# Shaping a nanobody against a bacterial transcriptional regulator

The target, a bacterial transcriptional regulator: MLSIDETQKLWQPLATKLVIPRDEASYQYLVDWLDRLIDEVGEDEAHPLASLMDILGVLIEQYESDRVPELQD

The starting nanobody: EVQLVESGGGVVQPGRSLRLSCAASGFAFRYYALHWVRQAPGKGLEWIGNITQLGNTYYNPSLKSLVTISRDDSTNTLYLQMNSLRAEDTAIYYCARRNTVRSSLRLPELAYWGKGTLVTVSS

Predicted starting complex, target first:
Amino acid sequence: MLSIDETQKLWQPLATKLVIPRDEASYQYLVDWLDRLIDEVGEDEAHPLASLMDILGVLIEQYESDRVPELQD
Amino acid sequence: EVQLVESGGGVVQPGRSLRLSCAASGFAFRYYALHWVRQAPGKGLEWIGNITQLGNTYYNPSLKSLVTISRDDSTNTLYLQMNSLRAEDTAIYYCARRNTVRSSLRLPELAYWGKGTLVTVSS
Repeated sequence: MLSIDETQKLWQPLATKLVIPRDEASYQYLVDWLDRLIDEVGEDEAHPLASLMDILGVLIEQYESDRVPELQD
Repeated sequence: EVQLVESGGGVVQPGRSLRLSCAASGFAFRYYALHWVRQAPGKGLEWIGNITQLGNTYYNPSLKSLVTISRDDSTNTLYLQMNSLRAEDTAIYYCARRNTVRSSLRLPELAYWGKGTLVTVSS
């Protein structure tokens, strides 16, 4: 398990970007980020960034299910 | 090139079940929500439902009890299971995808479409 110091060092460069979206702007940032990663990585599931793409997908879907009523039924 | 190819349509008797497939290629399938839409003869487009990248499904309330959408990310295939088919379910059935990874439905925003597969429900 990473120490607290190691966790902070690794997290700090991402902390303002990899966020739970709270508004349309932060949501759109994550959408654009995933779209660009798809352009680079494509279908390569062994790519080092594939797990980031999965995390971004989860965050995007969570925002959509909370904010778009037709997805809740 | 993004491709969506529907199959499994045909002539079926009322009350029977049918499973349609949509084979996808040319894009990273597992990151996109995928939609089923149908068009009956002389009618407009009717959204059936979608399945999100996490596998959550959302349906047109008028069709919810009759259809099930599923996906298989290992084979890049989208499925539509239809039960208790009626003459009014006669339509061309399409699979479709948005331009982006957003999953919310607006029919004009479905950018990529298959050519469709015809289902005819006839006694």

The site is a mostly helical face of the target, where hydrophobic Val31, Leu34 and Ile38 lie among acidic residues such as Asp54, Glu61 and Glu64. The binder meets it with three loops, CDR1, CDR2 and CDR3. Numbering is sequential along each chain, and every substitution is in the binder.

All structures and effects of substitutions here are inferred by computation, not measured. Each round starts from the best design so far, the parent sequence.

## Round 1

What happens on changing leucine 54 to aspartate in CDR2, with arginine 102 to phenylalanine and leucine 105 to isoleucine in CDR3?

Result: The trio is predicted to diminish binding and is dropped. No reliable pose emerges. Phenylalanine cannot keep Arg102's salt bridge to target Glu24, and aspartate may repel target Glu61, but neither effect is isolated.

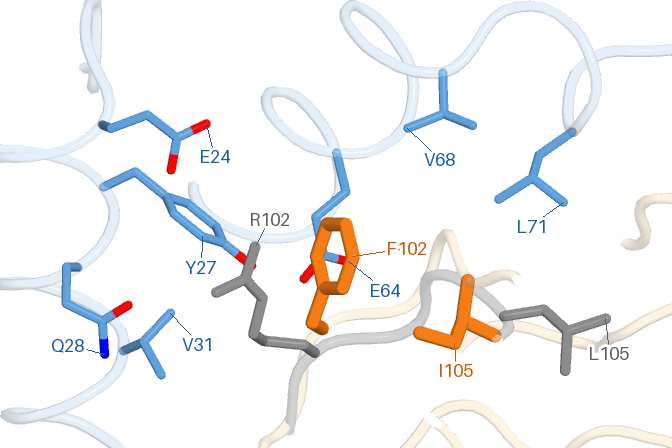
Arginine 102 to phenylalanine and leucine 105 to isoleucine (old side chains gray, new orange), with target residues including Glu24, Tyr27 and Leu71 in blue. Each close-up shows one of several predicted models, with close polar atoms joined by dashes; the text counts only contacts that most of the models share.

## Round 2

What about glutamine 53 to methionine in CDR2?

Result: This is predicted to boost binding and enters the parent sequence. Methionine gives up glutamine's hydrogen bond to the backbone of target Gly57 but still rests against that residue. Glycine leaves the helix surface open, which may suit a flexible, nonpolar partner.

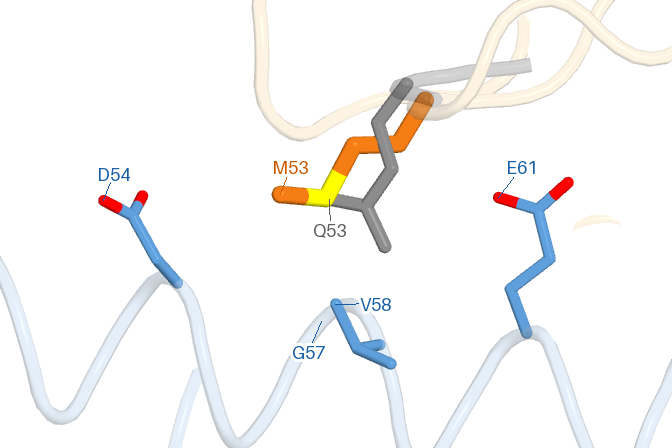
Glutamine 53 to methionine, with target Asp54, Gly57 and Glu61.

## Round 3

Suppose we change tyrosine 32 to valine in CDR1, plus threonine 52 to asparagine and tyrosine 58 to valine in CDR2?

Result: The variant is predicted to bind far more weakly and is discarded. The original residues touch target Ile38, Glu61 and Pro69, respectively. The new complex cannot be modelled with confidence, and no single substitution can be blamed.

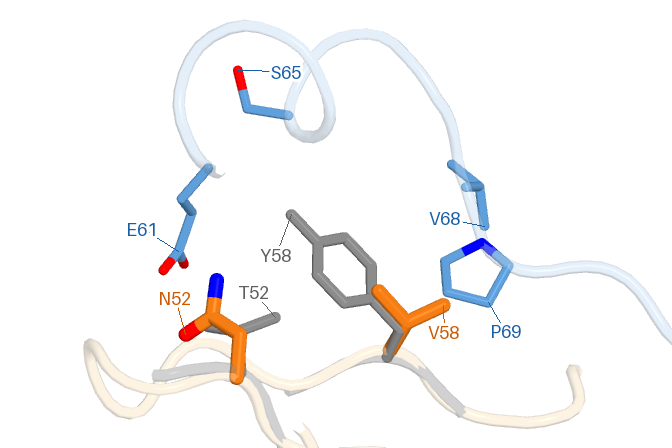
Tyrosine 58 to valine and threonine 52 to asparagine, laid onto the parent's pose, with target Glu61 and Pro69.

## Round 4

Does changing arginine 106 to glutamine in CDR3 matter?

Result: It is predicted to be neutral, and Arg106 stays. Neither residue holds a lasting contact, so this positive charge seems to add little, even against an acidic target.

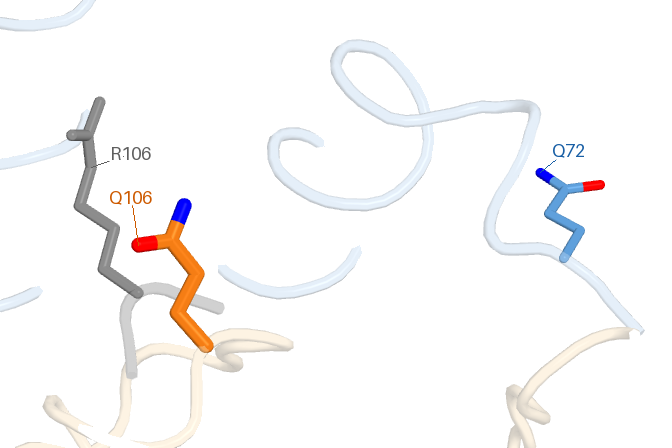
Arginine 106 to glutamine, with target Gln72.

## Round 5

How does leucine 105 to isoleucine fare alone?

Result: Predicted binding is about the same, so leucine remains. Leucine grazes target residues Pro69 through Gln72, while isoleucine settles against Glu70, apparently an even trade.

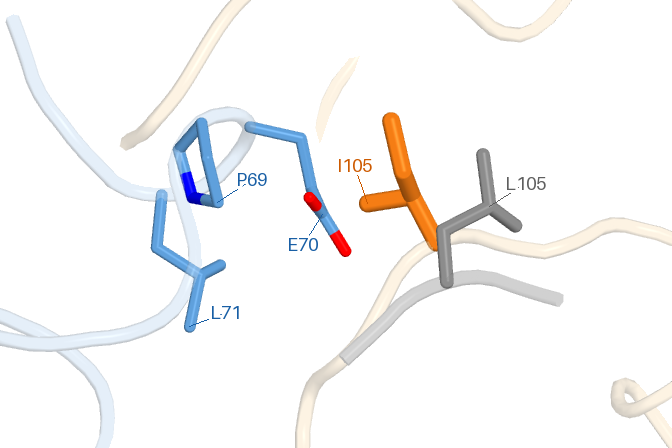
Leucine 105 to isoleucine, with target Pro69, Glu70 and Leu71.

## Round 6

What follows from valine 101 to alanine in CDR3?

Result: The substitution is predicted to be neutral and is not kept. Alanine loses target Val31 but retains the packing against Leu34 and the backbone hydrogen bond to Asp35. Contacts also shift around target Glu61 and Gly42, perhaps compensating.

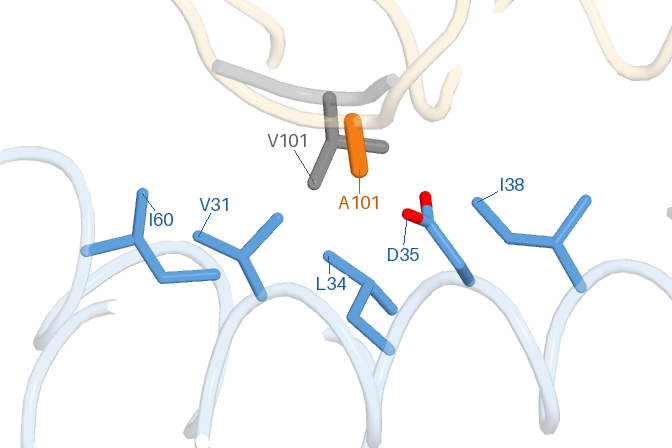
Valine 101 to alanine, with target Val31, Leu34 and Asp35.

## Round 7

And arginine 30 to asparagine in CDR1?

Result: This is predicted to be strongly deleterious, so Arg30 stays. Arginine forms salt bridges with target Glu45 and Asp54, which short, uncharged asparagine cannot do. That probably explains the loss, although the variant's placement is uncertain.

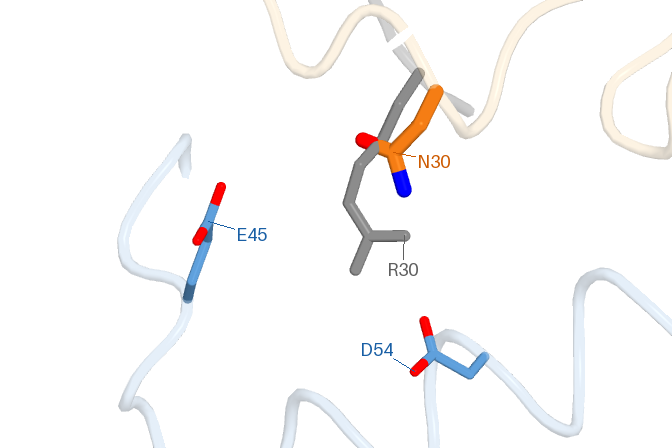
Arginine 30 to asparagine, with target Glu45 and Asp54.

## Round 8

What would you expect from arginine 98 to glycine in CDR3?

Result: Binding is predicted to hold roughly level, and the parent sequence stands. Neither residue steadily engages the target.

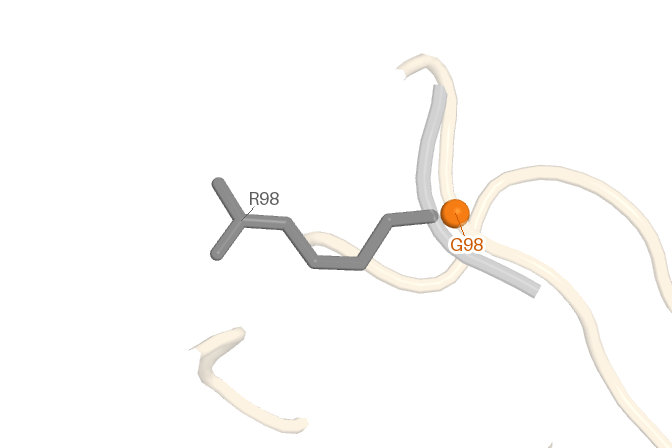
Arginine 98 to glycine, with no target residue near enough to draw.

## Round 9

How does the binder respond to methionine 53 to leucine?

Result: It is predicted to bind more weakly, so methionine stays. Leucine still meets target Gly57 and adds contact with Glu61, yet its branched shape may fit the helix less comfortably.

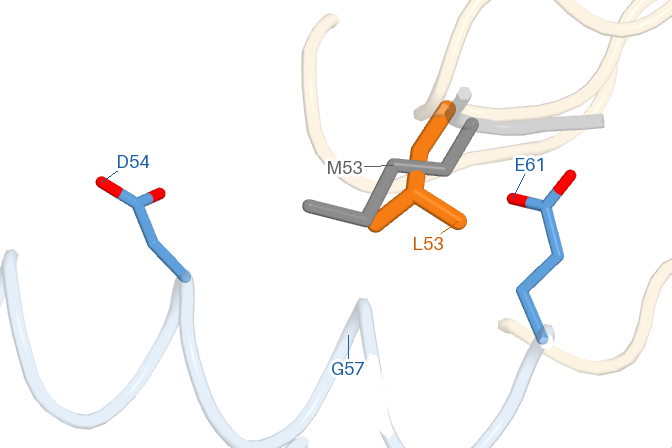
Methionine 53 to leucine, with target Asp54, Gly57 and Glu61.

## Round 10

What does leucine 105 to proline do?

Result: It is predicted to be beneficial and is carried forward. Proline replaces leucine's glancing contacts with packing against target Glu70, while binder Arg102 loses its hydrogen bond to target Tyr27. Isoleucine reaches Glu70 without benefit, so proline's restraint of the loop may be the difference.

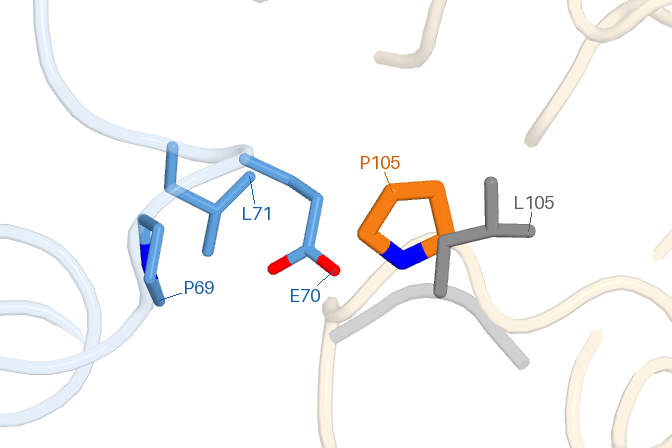
Leucine 105 to proline, with target Pro69, Glu70 and Leu71.

## Round 11

What about arginine 98 to alanine?

Result: This is predicted to diminish binding, and Arg98 remains. Neither residue has a stable target contact, so the contacts do not explain why alanine fares worse here than glycine does in the earlier parent sequence.

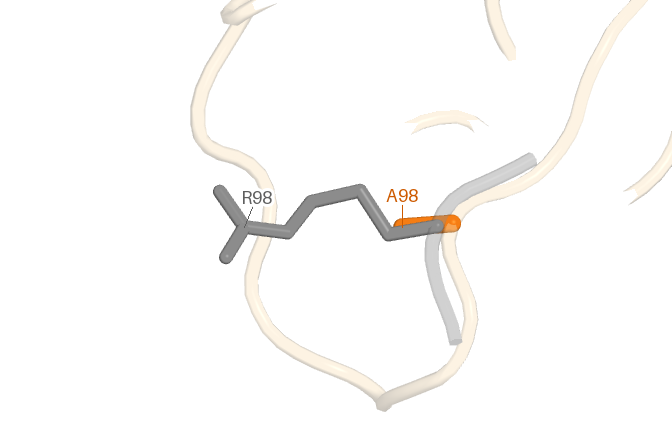
Arginine 98 to alanine, with no target residue near enough to draw.

## Round 12

Suppose we change tyrosine 31 to histidine in CDR1?

Result: Weaker binding is predicted, and tyrosine is retained. Both rings lie against the target's Ile38 and Met53, but smaller, more polar histidine may cover this hydrophobic patch less well.

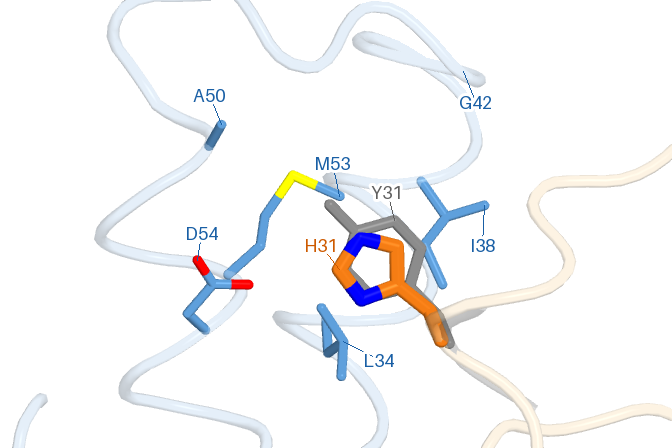
Tyrosine 31 to histidine, with target Ile38, Met53 and Asp54.

## Round 13

How does proline 105 to lysine fare?

Result: It is predicted to diminish binding greatly, so proline stays. Packing moves from target Glu70 to Leu71, and binder Tyr31 gains a hydrogen bond to target Asp54. These shifts do not explain so large a loss; the position may prefer nonpolar residues.

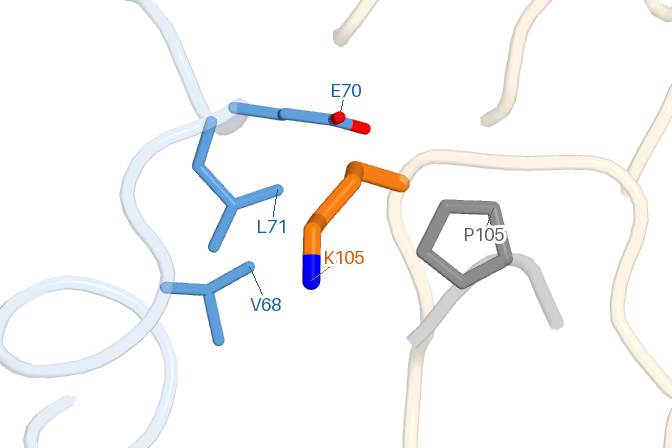
Proline 105 to lysine, with target Val68, Glu70 and Leu71.

## Round 14

What comes of glutamate 109 to glycine in CDR3?

Result: The substitution is predicted to be deleterious and is dropped. Neither residue consistently touches the target, leaving no explanation in the contacts. Glycine might loosen the loop.

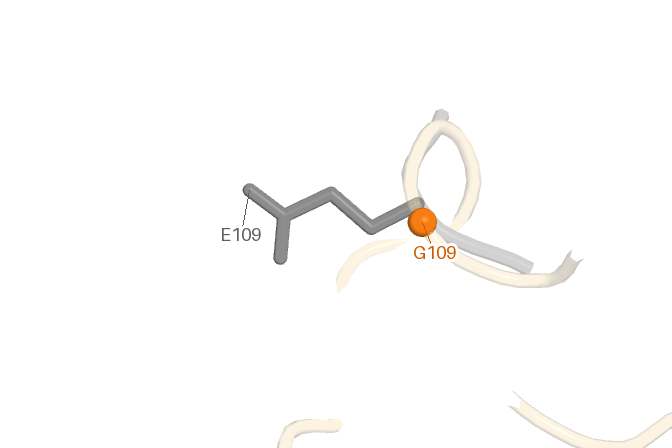
Glutamate 109 to glycine, with no target residue near enough to draw.

## Round 15

And serine 103 to tyrosine in CDR3?

Result: The variant is predicted to bind more weakly and is set aside. Tyrosine loses serine's side-chain hydrogen bond to target Glu64, but packs against Glu61 and Glu64 and hydrogen-bonds to the backbones of Glu61 and Ser65. Other contacts form too, yet binder Leu54 and Val101 lose their backbone hydrogen bonds, suggesting that the large ring displaces the loops.

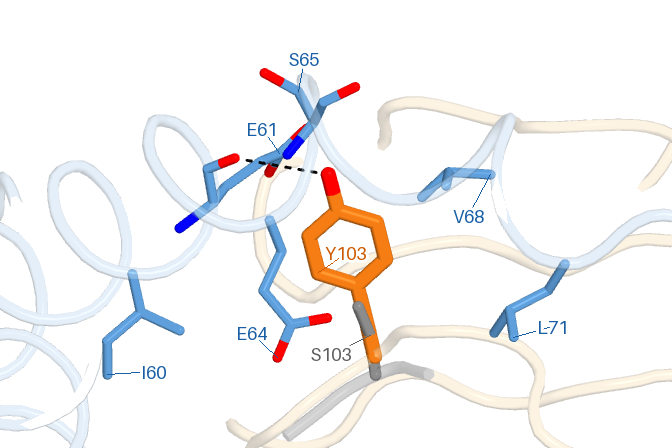
Serine 103 to tyrosine, with target Glu61, Glu64 and Ser65.

## Round 16

What is the effect of tyrosine 32 to phenylalanine?

Result: It is predicted to be neutral, and Tyr32 stays. Either ring rests on target Ile38, so the hydroxyl appears dispensable.

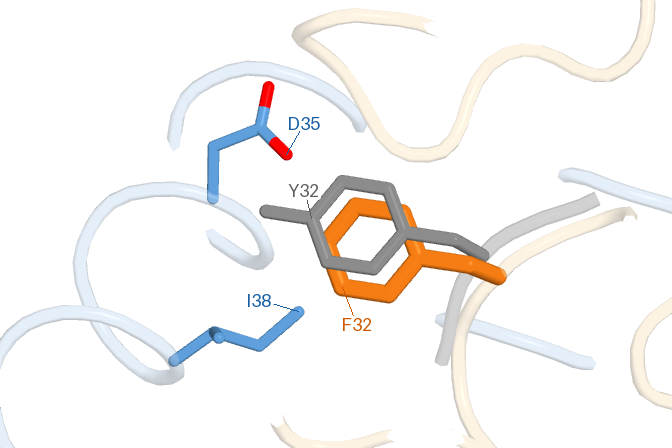
Tyrosine 32 to phenylalanine, with target Asp35 and Ile38.

## Round 17

What would you expect from methionine 53 to valine?

Result: Binding is predicted to diminish, so methionine remains. Valine only brushes target Gly57 and Glu61, and is probably too short to reproduce methionine's packing on Gly57.

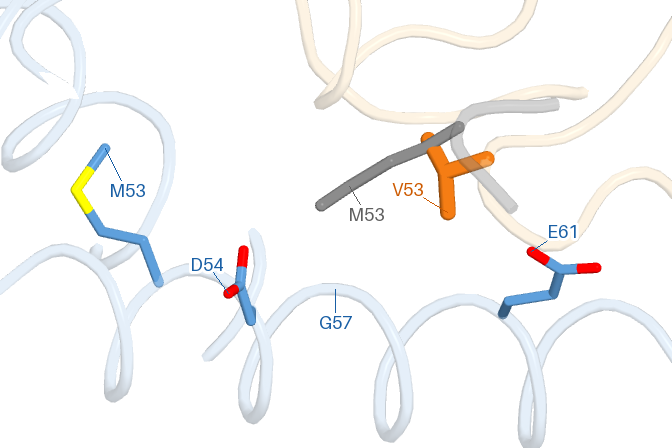
Binder methionine 53 to valine, with target Asp54, Gly57 and Glu61.

## Round 18

What happens when CDR3 combines serine 103 to leucine, proline 105 to leucine and leucine 107 to isoleucine?

Result: Together they are predicted to boost binding, and all are kept. Leu103 trades a side-chain hydrogen bond to target Glu64 for packing, while preserving the backbone bond. Leu105 lies against target Leu71 and Gln72 instead of Glu70, and Ile107 makes no lasting contact. Binder Tyr31 gains packing with target Leu34 and a hydrogen bond to Asp54, and binder Thr100 bonds to target Asp35. The loops may seat better overall, but no one substitution can take the credit.

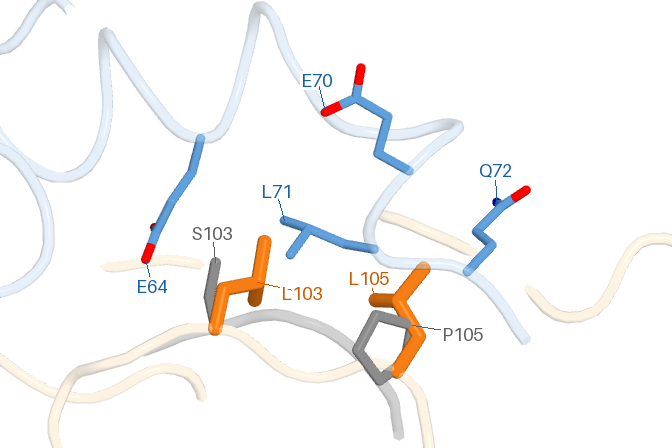
Serine 103 to leucine and proline 105 to leucine, with target Glu64, Leu71 and Gln72.

## The resulting design

The best design of the series: EVQLVESGGGVVQPGRSLRLSCAASGFAFRYYALHWVRQAPGKGLEWIGNITMLGNTYYNPSLKSLVTISRDDSTNTLYLQMNSLRAEDTAIYYCARRNTVRLSLRIPELAYWGKGTLVTVSS

It differs from the start by glutamine 53 to methionine, serine 103 to leucine and leucine 107 to isoleucine, and is predicted to bind far more tightly, with a confidently modelled interface.

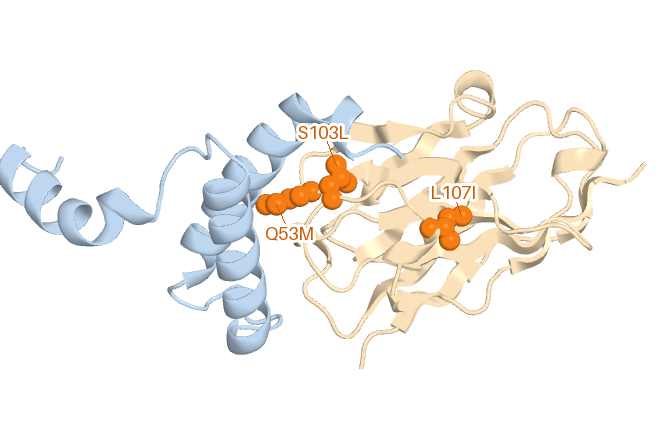
The final complex, with the target pale blue, the binder pale orange and side chains that differ from the start as orange spheres.

## What does this target want from a binder?

The predictions favor nonpolar packing along the helices, with charged or hydrogen-bonding partners for the target's acids. In CDR1, that means arginine at 30 facing target Asp54, tyrosine at 31 and an aromatic ring at 32 against target Ile38. In CDR2, they favor flexible methionine at 53 over target Gly57, while binder Thr52, Leu54 and Asn56 hold target Glu61.

In CDR3, valine or alanine serves at 101, and Arg102 pairs with target Glu24, though its contribution is never isolated. Position 105 suits nonpolar residues: proline as a single substitution, or leucine alongside Leu103 and Ile107.

The predictions disfavor asparagine at 30, histidine at 31, leucine or valine at 53, tyrosine at 103 and lysine at 105. They also count against alanine at 98 and glycine at 109, so even positions without steady target contacts call for care.